# Minibinder variants against an Acrocarpospora DUF5318 domain-containing protein

Target sequence: MWSQRAVVDYGLAKRAAIQSIRSGHVESRDVCDAHPYLLRAARTLGEPTDYGCPICERRNVTHVTYVYGDELGRSAGRVKASSDLAEMAHEYEEFRVYVVEVCQGCGWNHLAVSFLLGTGGSLARGGLPG

Starting binder sequence: GEEEYERRMEENAEIMRLINEYVSKRGMTWEEAFEELSKRFSEEELREMAEFAEENAKGFEALLALTQIRRALKYMRRKRQ

Modelled complex:
Amino acid sequence: MWSQRAVVDYGLAKRAAIQSIRSGHVESRDVCDAHPYLLRAARTLGEPTDYGCPICERRNVTHVTYVYGDELGRSAGRVKASSDLAEMAHEYEEFRVYVVEVCQGCGWNHLAVSFLLGTGGSLARGGLPG
Amino acid sequence: GEEEYERRMEENAEIMRLINEYVSKRGMTWEEAFEELSKRFSEEELREMAEFAEENAKGFEALLALTQIRRALKYMRRKRQ
């Protein structure tokens, strides 16, 4: 089983964005700008969370998971269920995952996390730590 | 052509890489990150990148880049006012 590599956690950036909105420096409509394609993905393939939308506070956010990588071919940039990632991590040498939180009510959206998966990490390719 | 498409996709990927560096690794606010982007790219360059990203928004990487570029352009426009 391959672990996540090159993890980017957007949590601090999200907290800062929320503070900027609450302080009035940034208008909420400037971050409630989810693209129609993202909203469609959230409706059809999004995964519910227990987290309330920090902007409208009327709905929980949905997580949308996207994958990208040269080996994915025409599947690159496609939305995947998070359960599919484990299978893909055994099939491809390397691909990147982006998880986006989306509010289907007001259009808030923000990156949550991104990371690399695949069989070809430094540990797997004979590049033992050393 | 294919060379221009790849170059534009690389530009979109660069935007996301810079955003990740500024916001996640350096702990910048979004406004600080957009200010840094404005030092590296002109408004015209960002508009061209956004146009490309809009045309290719079916690809998620272009969609992500589009979001950040449009927000950066709004920041730069407001800063001028």

All structures and binding outcomes below were computed predictions, not measurements.

## The binder's loop and neighboring helices

Trial 1 made E61D+L63M in helix 4 of the starting design, the first parent. Binder E61 had rested against target Y68, and L63 against target H35 and L38. The pair was predicted to be affinity-neutral and was not kept. D61 formed a salt bridge with target R78, M63 lay against target H35, Y37 and Y66, and binder F60 left target Y66 and G77 for R40. Gains and losses may have cancelled.

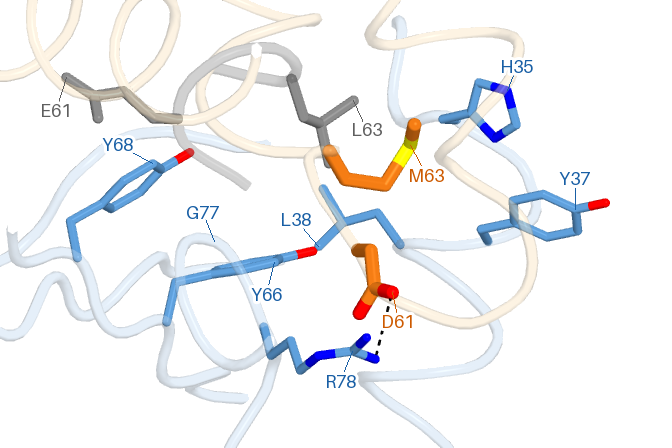
E61D+L63M, with old side chains in gray, new ones in orange and target residues, including H35, Y66, Y68 and R78, in blue. Throughout, dashed lines are the polar contacts of just the one model drawn; a bond that most other predictions lack is treated as absent in the text.

Trial 2 made A57M in the binder's loop, where alanine had grazed target H35 and Y37. The predicted effect on binding was unfavorable, and the parent stayed. The variant could not be placed reliably on the target, perhaps because methionine needed more room than the site offered.

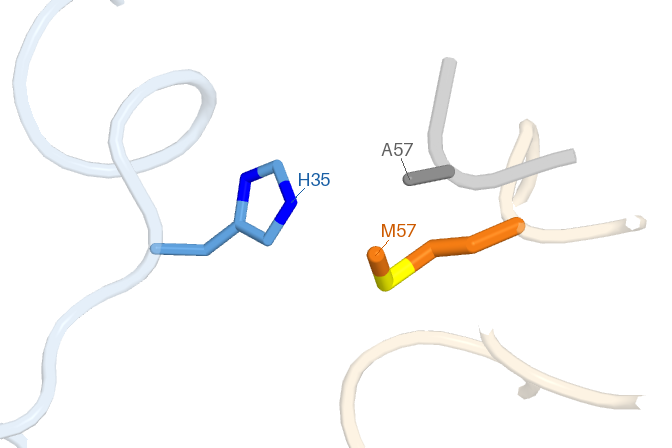
A57M beside target H35.

Trial 3 made E54H in helix 3, replacing a glutamate hydrogen-bonded to target H35. With E54H, predicted binding weakened, and the mutation was dropped. No dependable complex emerged. Histidine probably could not reproduce the reach and geometry of the carboxylate.

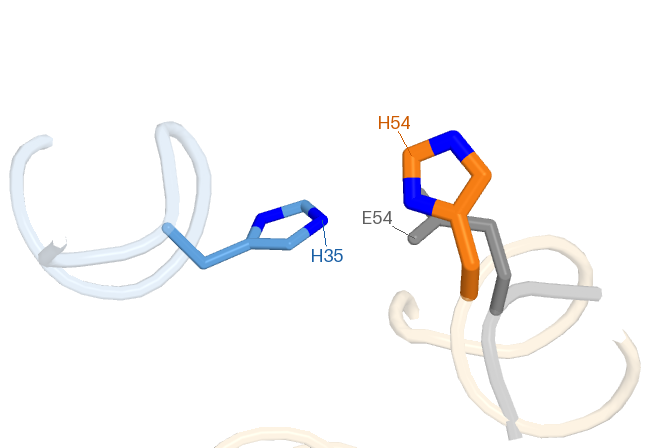
E54H beside target H35.

## Helix 4 opposite target D30 and D33

Trial 4 made N20I+R71L. Binder N20 had touched target V8 and hydrogen-bonded to Y10. Binder R71 had formed a salt bridge with target D33 and hydrogen bonds to the backbone of V31 and N109. The computed verdict was strongly unfavorable, and the parent stood. The binding mode became uncertain. Both mutations removed hydrogen-bonding groups, a plausible cause, though their shares could not be separated.

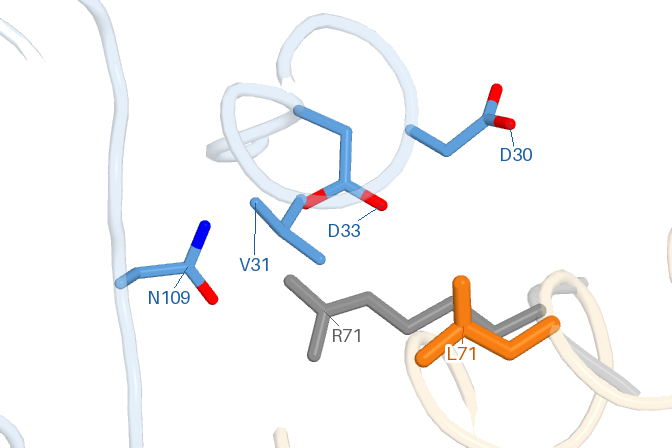
R71L laid onto the earlier design's pose, with target D30, V31, D33 and N109.

Trial 5 made R71I+R78M, replacing the binder arginines paired with target D33 and D30, respectively. The binder's modelled hold was far weaker, so neither mutation was kept. No trustworthy arrangement of the chains was found. Hydrophobic side chains presumably left this acidic patch short of charged partners.

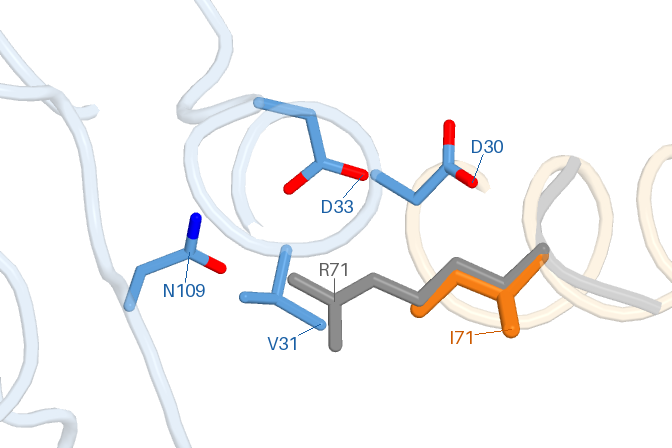
R71I superimposed on the earlier design's pose, near target D30, V31, D33 and N109.

## From the loop along helix 4

Trial 6 made G59I at a binder loop position with no persistent target contact. Introducing it was predicted to raise binding, and the variant became the parent. I59 had no persistent contact either, so the contacts did not explain the gain.

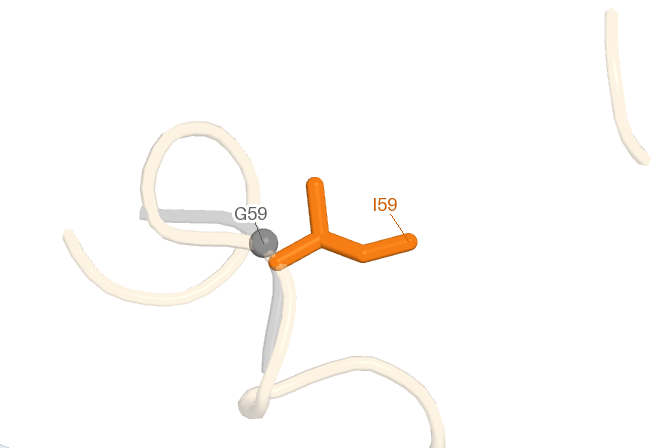
G59I, with no target residue near enough to be drawn.

Trial 7 made K58P+E61I. Binder K58 had lain against target Y37, and E61 against target Y68. The combination was computed to reduce affinity and was set aside. P58 still met target Y37 and I61 reached target Y68, G77 and Y98, but binder R71 lost its hydrogen bond to the target V31 backbone. Proline's restricted backbone may have shifted the loop and the helix after it.

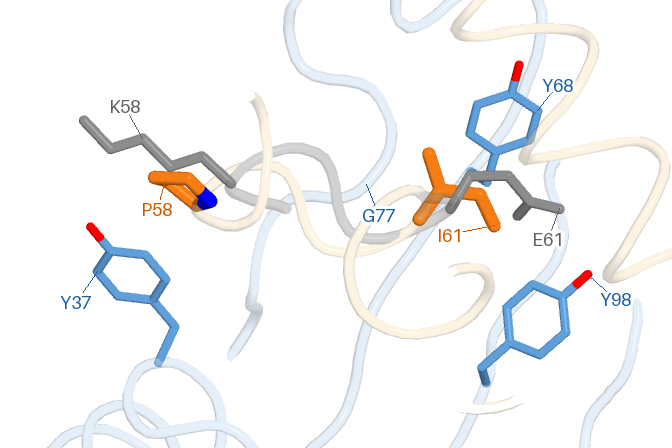
K58P+E61I with target Y37, Y68, G77 and Y98.

Trial 8 made R71E+K74M+R78K. Binder R71 had engaged target V31, D33 and N109, while binder K74 and R78 had formed salt bridges with target D30. The predicted effect was highly unfavorable, leaving the parent in place. The complex could not be modelled with confidence. A glutamate facing target D33 would likely be repelled, and M74 removed another complementary charge.

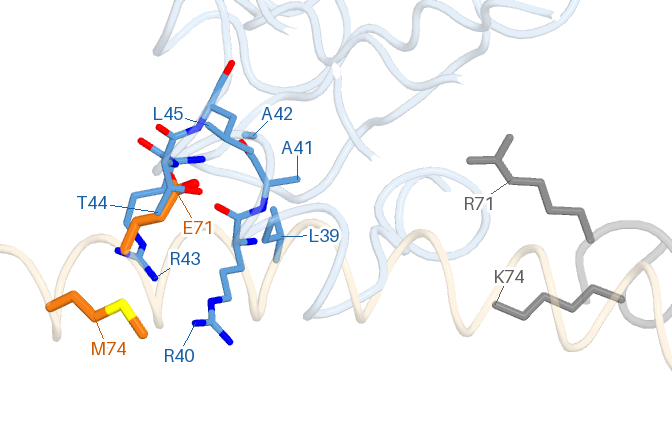
R71E and K74M laid onto the earlier design's pose, with target residues L39 through L45.

Trial 9 made T67K in helix 4, where threonine had only brushed target N109. Predicted binding weakened sharply, and threonine was retained. There was no reliable pose to inspect. A long, charged lysine may have crowded the site used by binder R71, one helical turn away.

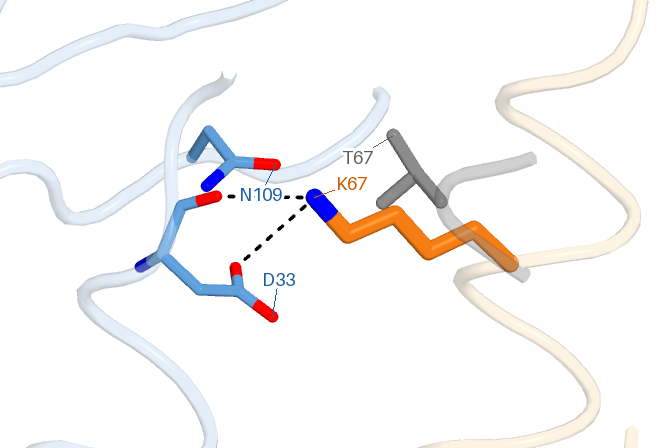
T67K near target D33 and N109.

## The target's tyrosine-rich surface

Trial 10 made K58E+E61I, replacing the binder lysine on target Y37 and the glutamate on target Y68. The computed verdict was strongly favorable, and both mutations joined G59I in the parent. E58 stayed on target Y37, I61 sat against target Y68 and Y98, and binder A13 also met Y68. Isoleucine probably suited these aromatic rings better than a carboxylate did. This variant differed from that of trial 7 only at position 58, suggesting that proline had masked a useful mutation.

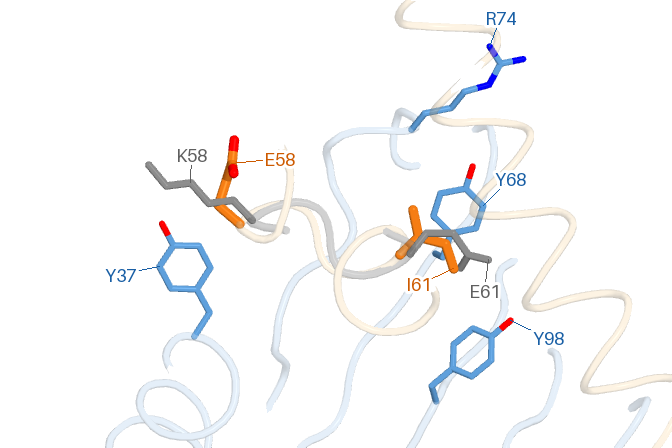
K58E+E61I with target Y37, Y68, R74 and Y98.

Trial 11 made E6D+I61V. Binder E6, in helix 1, had formed a salt bridge with target R74, and I61 had spanned target Y68 and Y98. The predicted hold was much weaker, and the parent stayed. D6 had no lasting contact, and V61 kept only target Y68. Each side chain was one carbon shorter, so lost reach at either site could have been responsible.

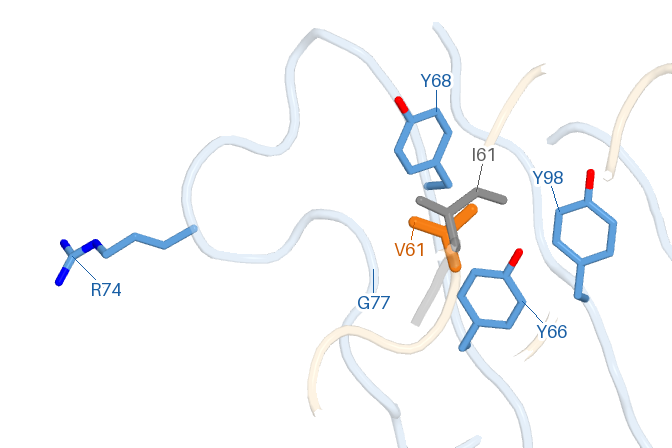
I61V among target Y66, Y68, R74, G77 and Y98.

Trial 12 made I19W+A57F+L63M. Binder I19 had skimmed target Y10, A57 had sat against target H35 and Y37, and L63 against target H35 and L38. The set was predicted to lower binding greatly and was discarded. No convincing bound structure resulted. Crowding at position 57 would agree with trial 2, although the other mutations may have contributed.

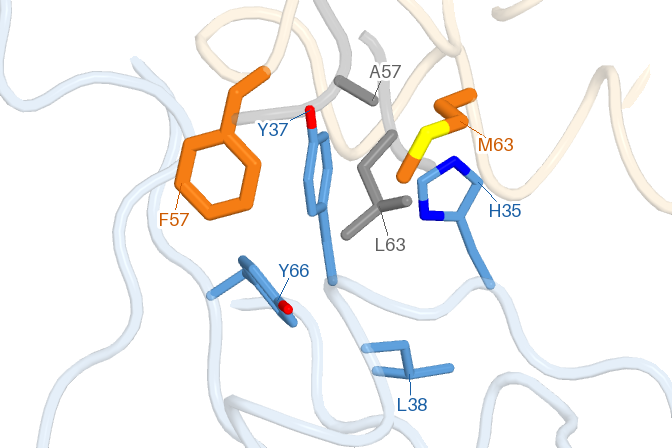
A57F and L63M with target H35, Y37, L38 and Y66.

Trial 13 made V23L+F60W. Binder V23 had lightly touched target V8, D9 and Y10, and F60 had rested on target Y66, G77 and R78. The change was modelled as affinity-reducing and was not adopted. Yet L23 met target Y10 and A13, while W60 added target Y37, L38, A41 and V79 and a hydrogen bond to the G77 backbone. The broader contacts did not account for the decline, though the extra bulk may have strained the fit.

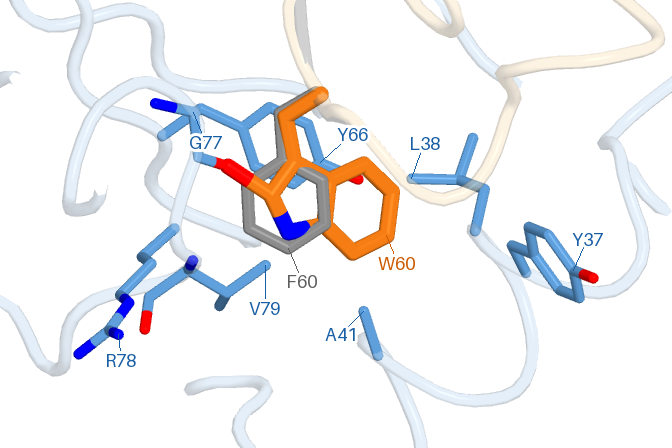
F60W among target residues including Y37, L38, Y66, G77 and R78.

Trial 14 made L64V+R78I in helix 4. Binder L64 had pressed against target Y66 and Y98, whereas binder R78 had no consistent contact in this parent. The computed effect was very unfavorable, and the parent remained. V64 merely grazed target V100 and I78 found no regular partner, although binder F60 gained a backbone hydrogen bond with target G77. Lost packing on the tyrosines seemed the likelier cause, but L64V was not tested alone.

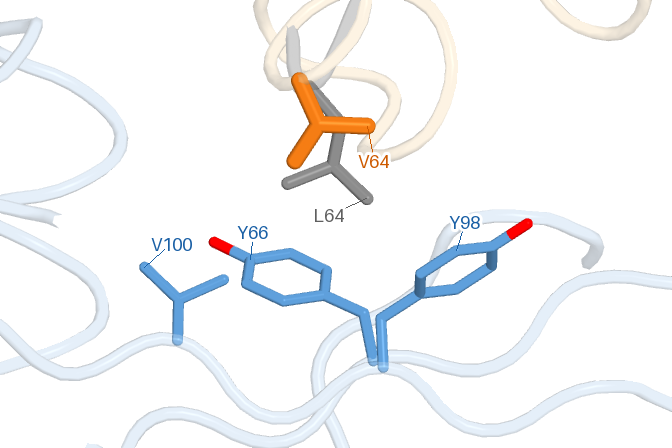
L64V with target Y66, Y98 and V100.

## Helix 4 and the loop leading into it

Trial 15 made R71A, removing the binder side chain that linked target D33 with the backbone of V31 and N109. Predicted binding fell steeply, and arginine was kept. The binder no longer had a well-defined placement. This single mutation showed that losing R71 could have been enough to explain trials 4, 5 and 8, probably because its guanidinium group supplied both charge and hydrogen-bond donors.

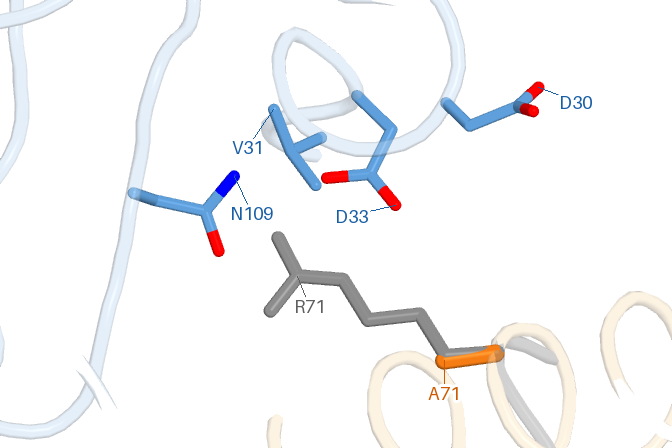
R71A overlaid on the earlier design's pose, with target D30, V31, D33 and N109.

Trial 16 made I59G+F60A. Binder I59 had lacked a stable contact, while F60 had covered target Y66, G77 and R78. The predicted verdict was favorable, and this variant became the parent. G59 brushed target A76, A60 retained target Y66 and G77, and binder L63 gained Y66. A smaller residue at 60 may have let helix 4 settle better, consistent with trial 13, though the return to glycine at 59 prevented a clean attribution.

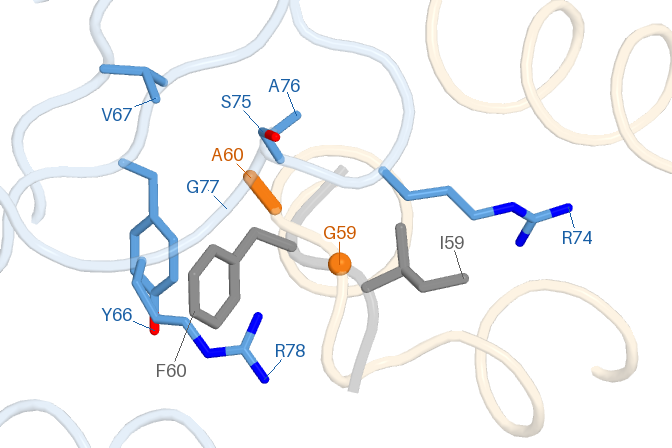
I59G+F60A with target Y66, V67 and R74 through R78.

Trial 17 made A57G+E58D+R71F. Binder A57 and E58 had both leaned on target Y37, and R71 had bonded to target V31, D33 and N109. The expected hold was far weaker, and none of the mutations was carried forward. No credible pose was obtained. Phenylalanine's inability to replace arginine's polar bonds was a likely explanation, leaving the effect of the loop mutations unknown.

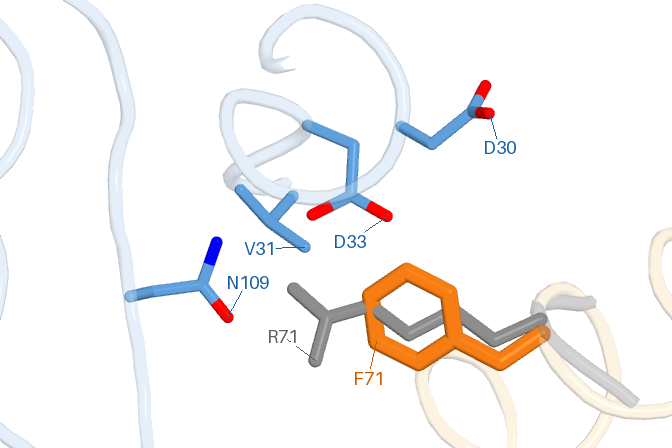
R71F placed on the earlier design's pose, near target D30, V31, D33 and N109.

## Helix 1 and the loop

Trial 18 made N20E+S24G+G59S. Binder N20 and S24 had touched target V8, N20 had hydrogen-bonded to target Y10, and G59 had grazed target A76. These mutations were predicted to raise binding, and all entered the parent. E20 lay against target R96 and Y98, forming a salt bridge with the first and a hydrogen bond with the second. G24 scarcely reached target V8, and S59 had no lasting contact. The new charge pair was a plausible source of the gain, though it was not isolated.

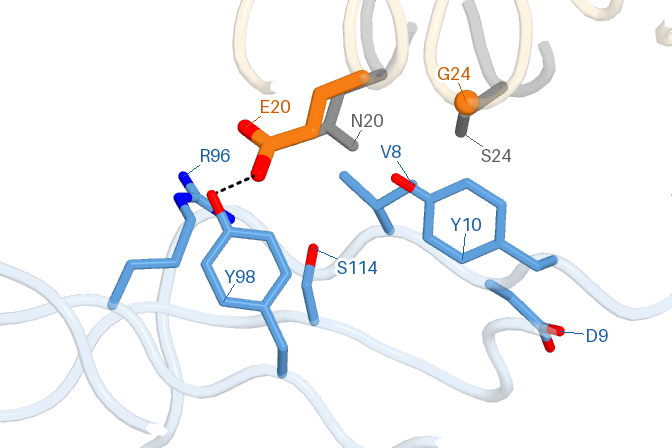
N20E and S24G with target residues including V8, Y10, R96 and Y98.

Trial 19 made E20D+E58K. Binder E20 had engaged target R96 and Y98, while E58 had only skimmed target Y37. The variant was predicted to be affinity-neutral, and the parent stood. D20 kept the salt bridge to target R96 and the hydrogen bond to Y98, adding contacts with V8 and Y10, while K58 rested on target Y37. Either acid apparently served at 20, and charge at 58 seemed to matter little, unless the two effects offset each other.

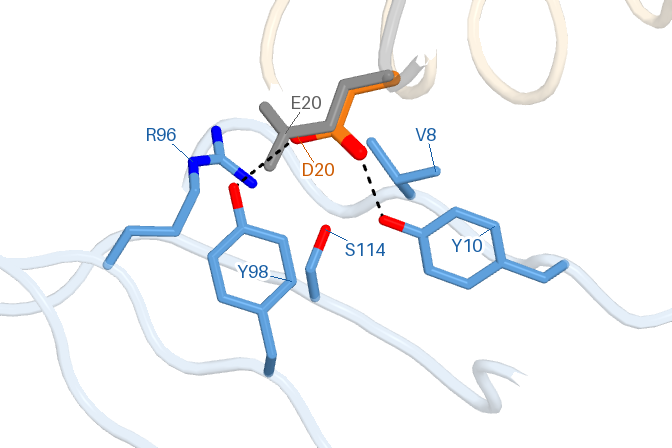
E20D with target V8, Y10, R96, Y98 and S114.

## The whole interface

The best design was the trial 18 variant, which differed from the start by N20E+S24G+K58E+G59S+F60A+E61I. It ranked far above the start in predicted binding, and its interface was modelled with confidence.

Final binder sequence: GEEEYERRMEENAEIMRLIEEYVGKRGMTWEEAFEELSKRFSEEELREMAEFAEENAESAIALLALTQIRRALKYMRRKRQ

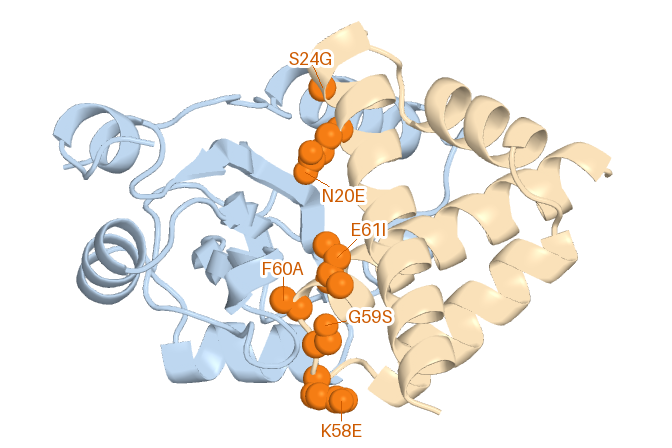
The final complex, with the target in pale blue, the binder in pale orange and side chains that differ from the start as orange spheres.

The predictions favored a binder that met the target's acidic patch with positive charge. Binder R71, bonded to target D33, V31 and N109, was the clearest requirement, with binder K74 and R78 nearby on target D30. Other favored polar partners were glutamate at binder position 54 for target H35 and, less certainly, an acid at 20 for target R96 and Y98.

On the target's tyrosines, the predictions favored aliphatic side chains with enough reach: binder I61 on Y68 and Y98, L64 on Y66 and Y98, and L63 on Y37 and Y66 as well as H35. Alanine suited binder positions 57 and 60. Binder W30 sat against target A13 and H110, but was never varied.

The predictions argued against replacing binder R71, adding bulk at 57, or placing histidine at 54 or lysine at 67. With the doubt that attends combined mutations, they also disfavored proline at 58, tryptophan at 60 and shortening to valine at 61 or 64.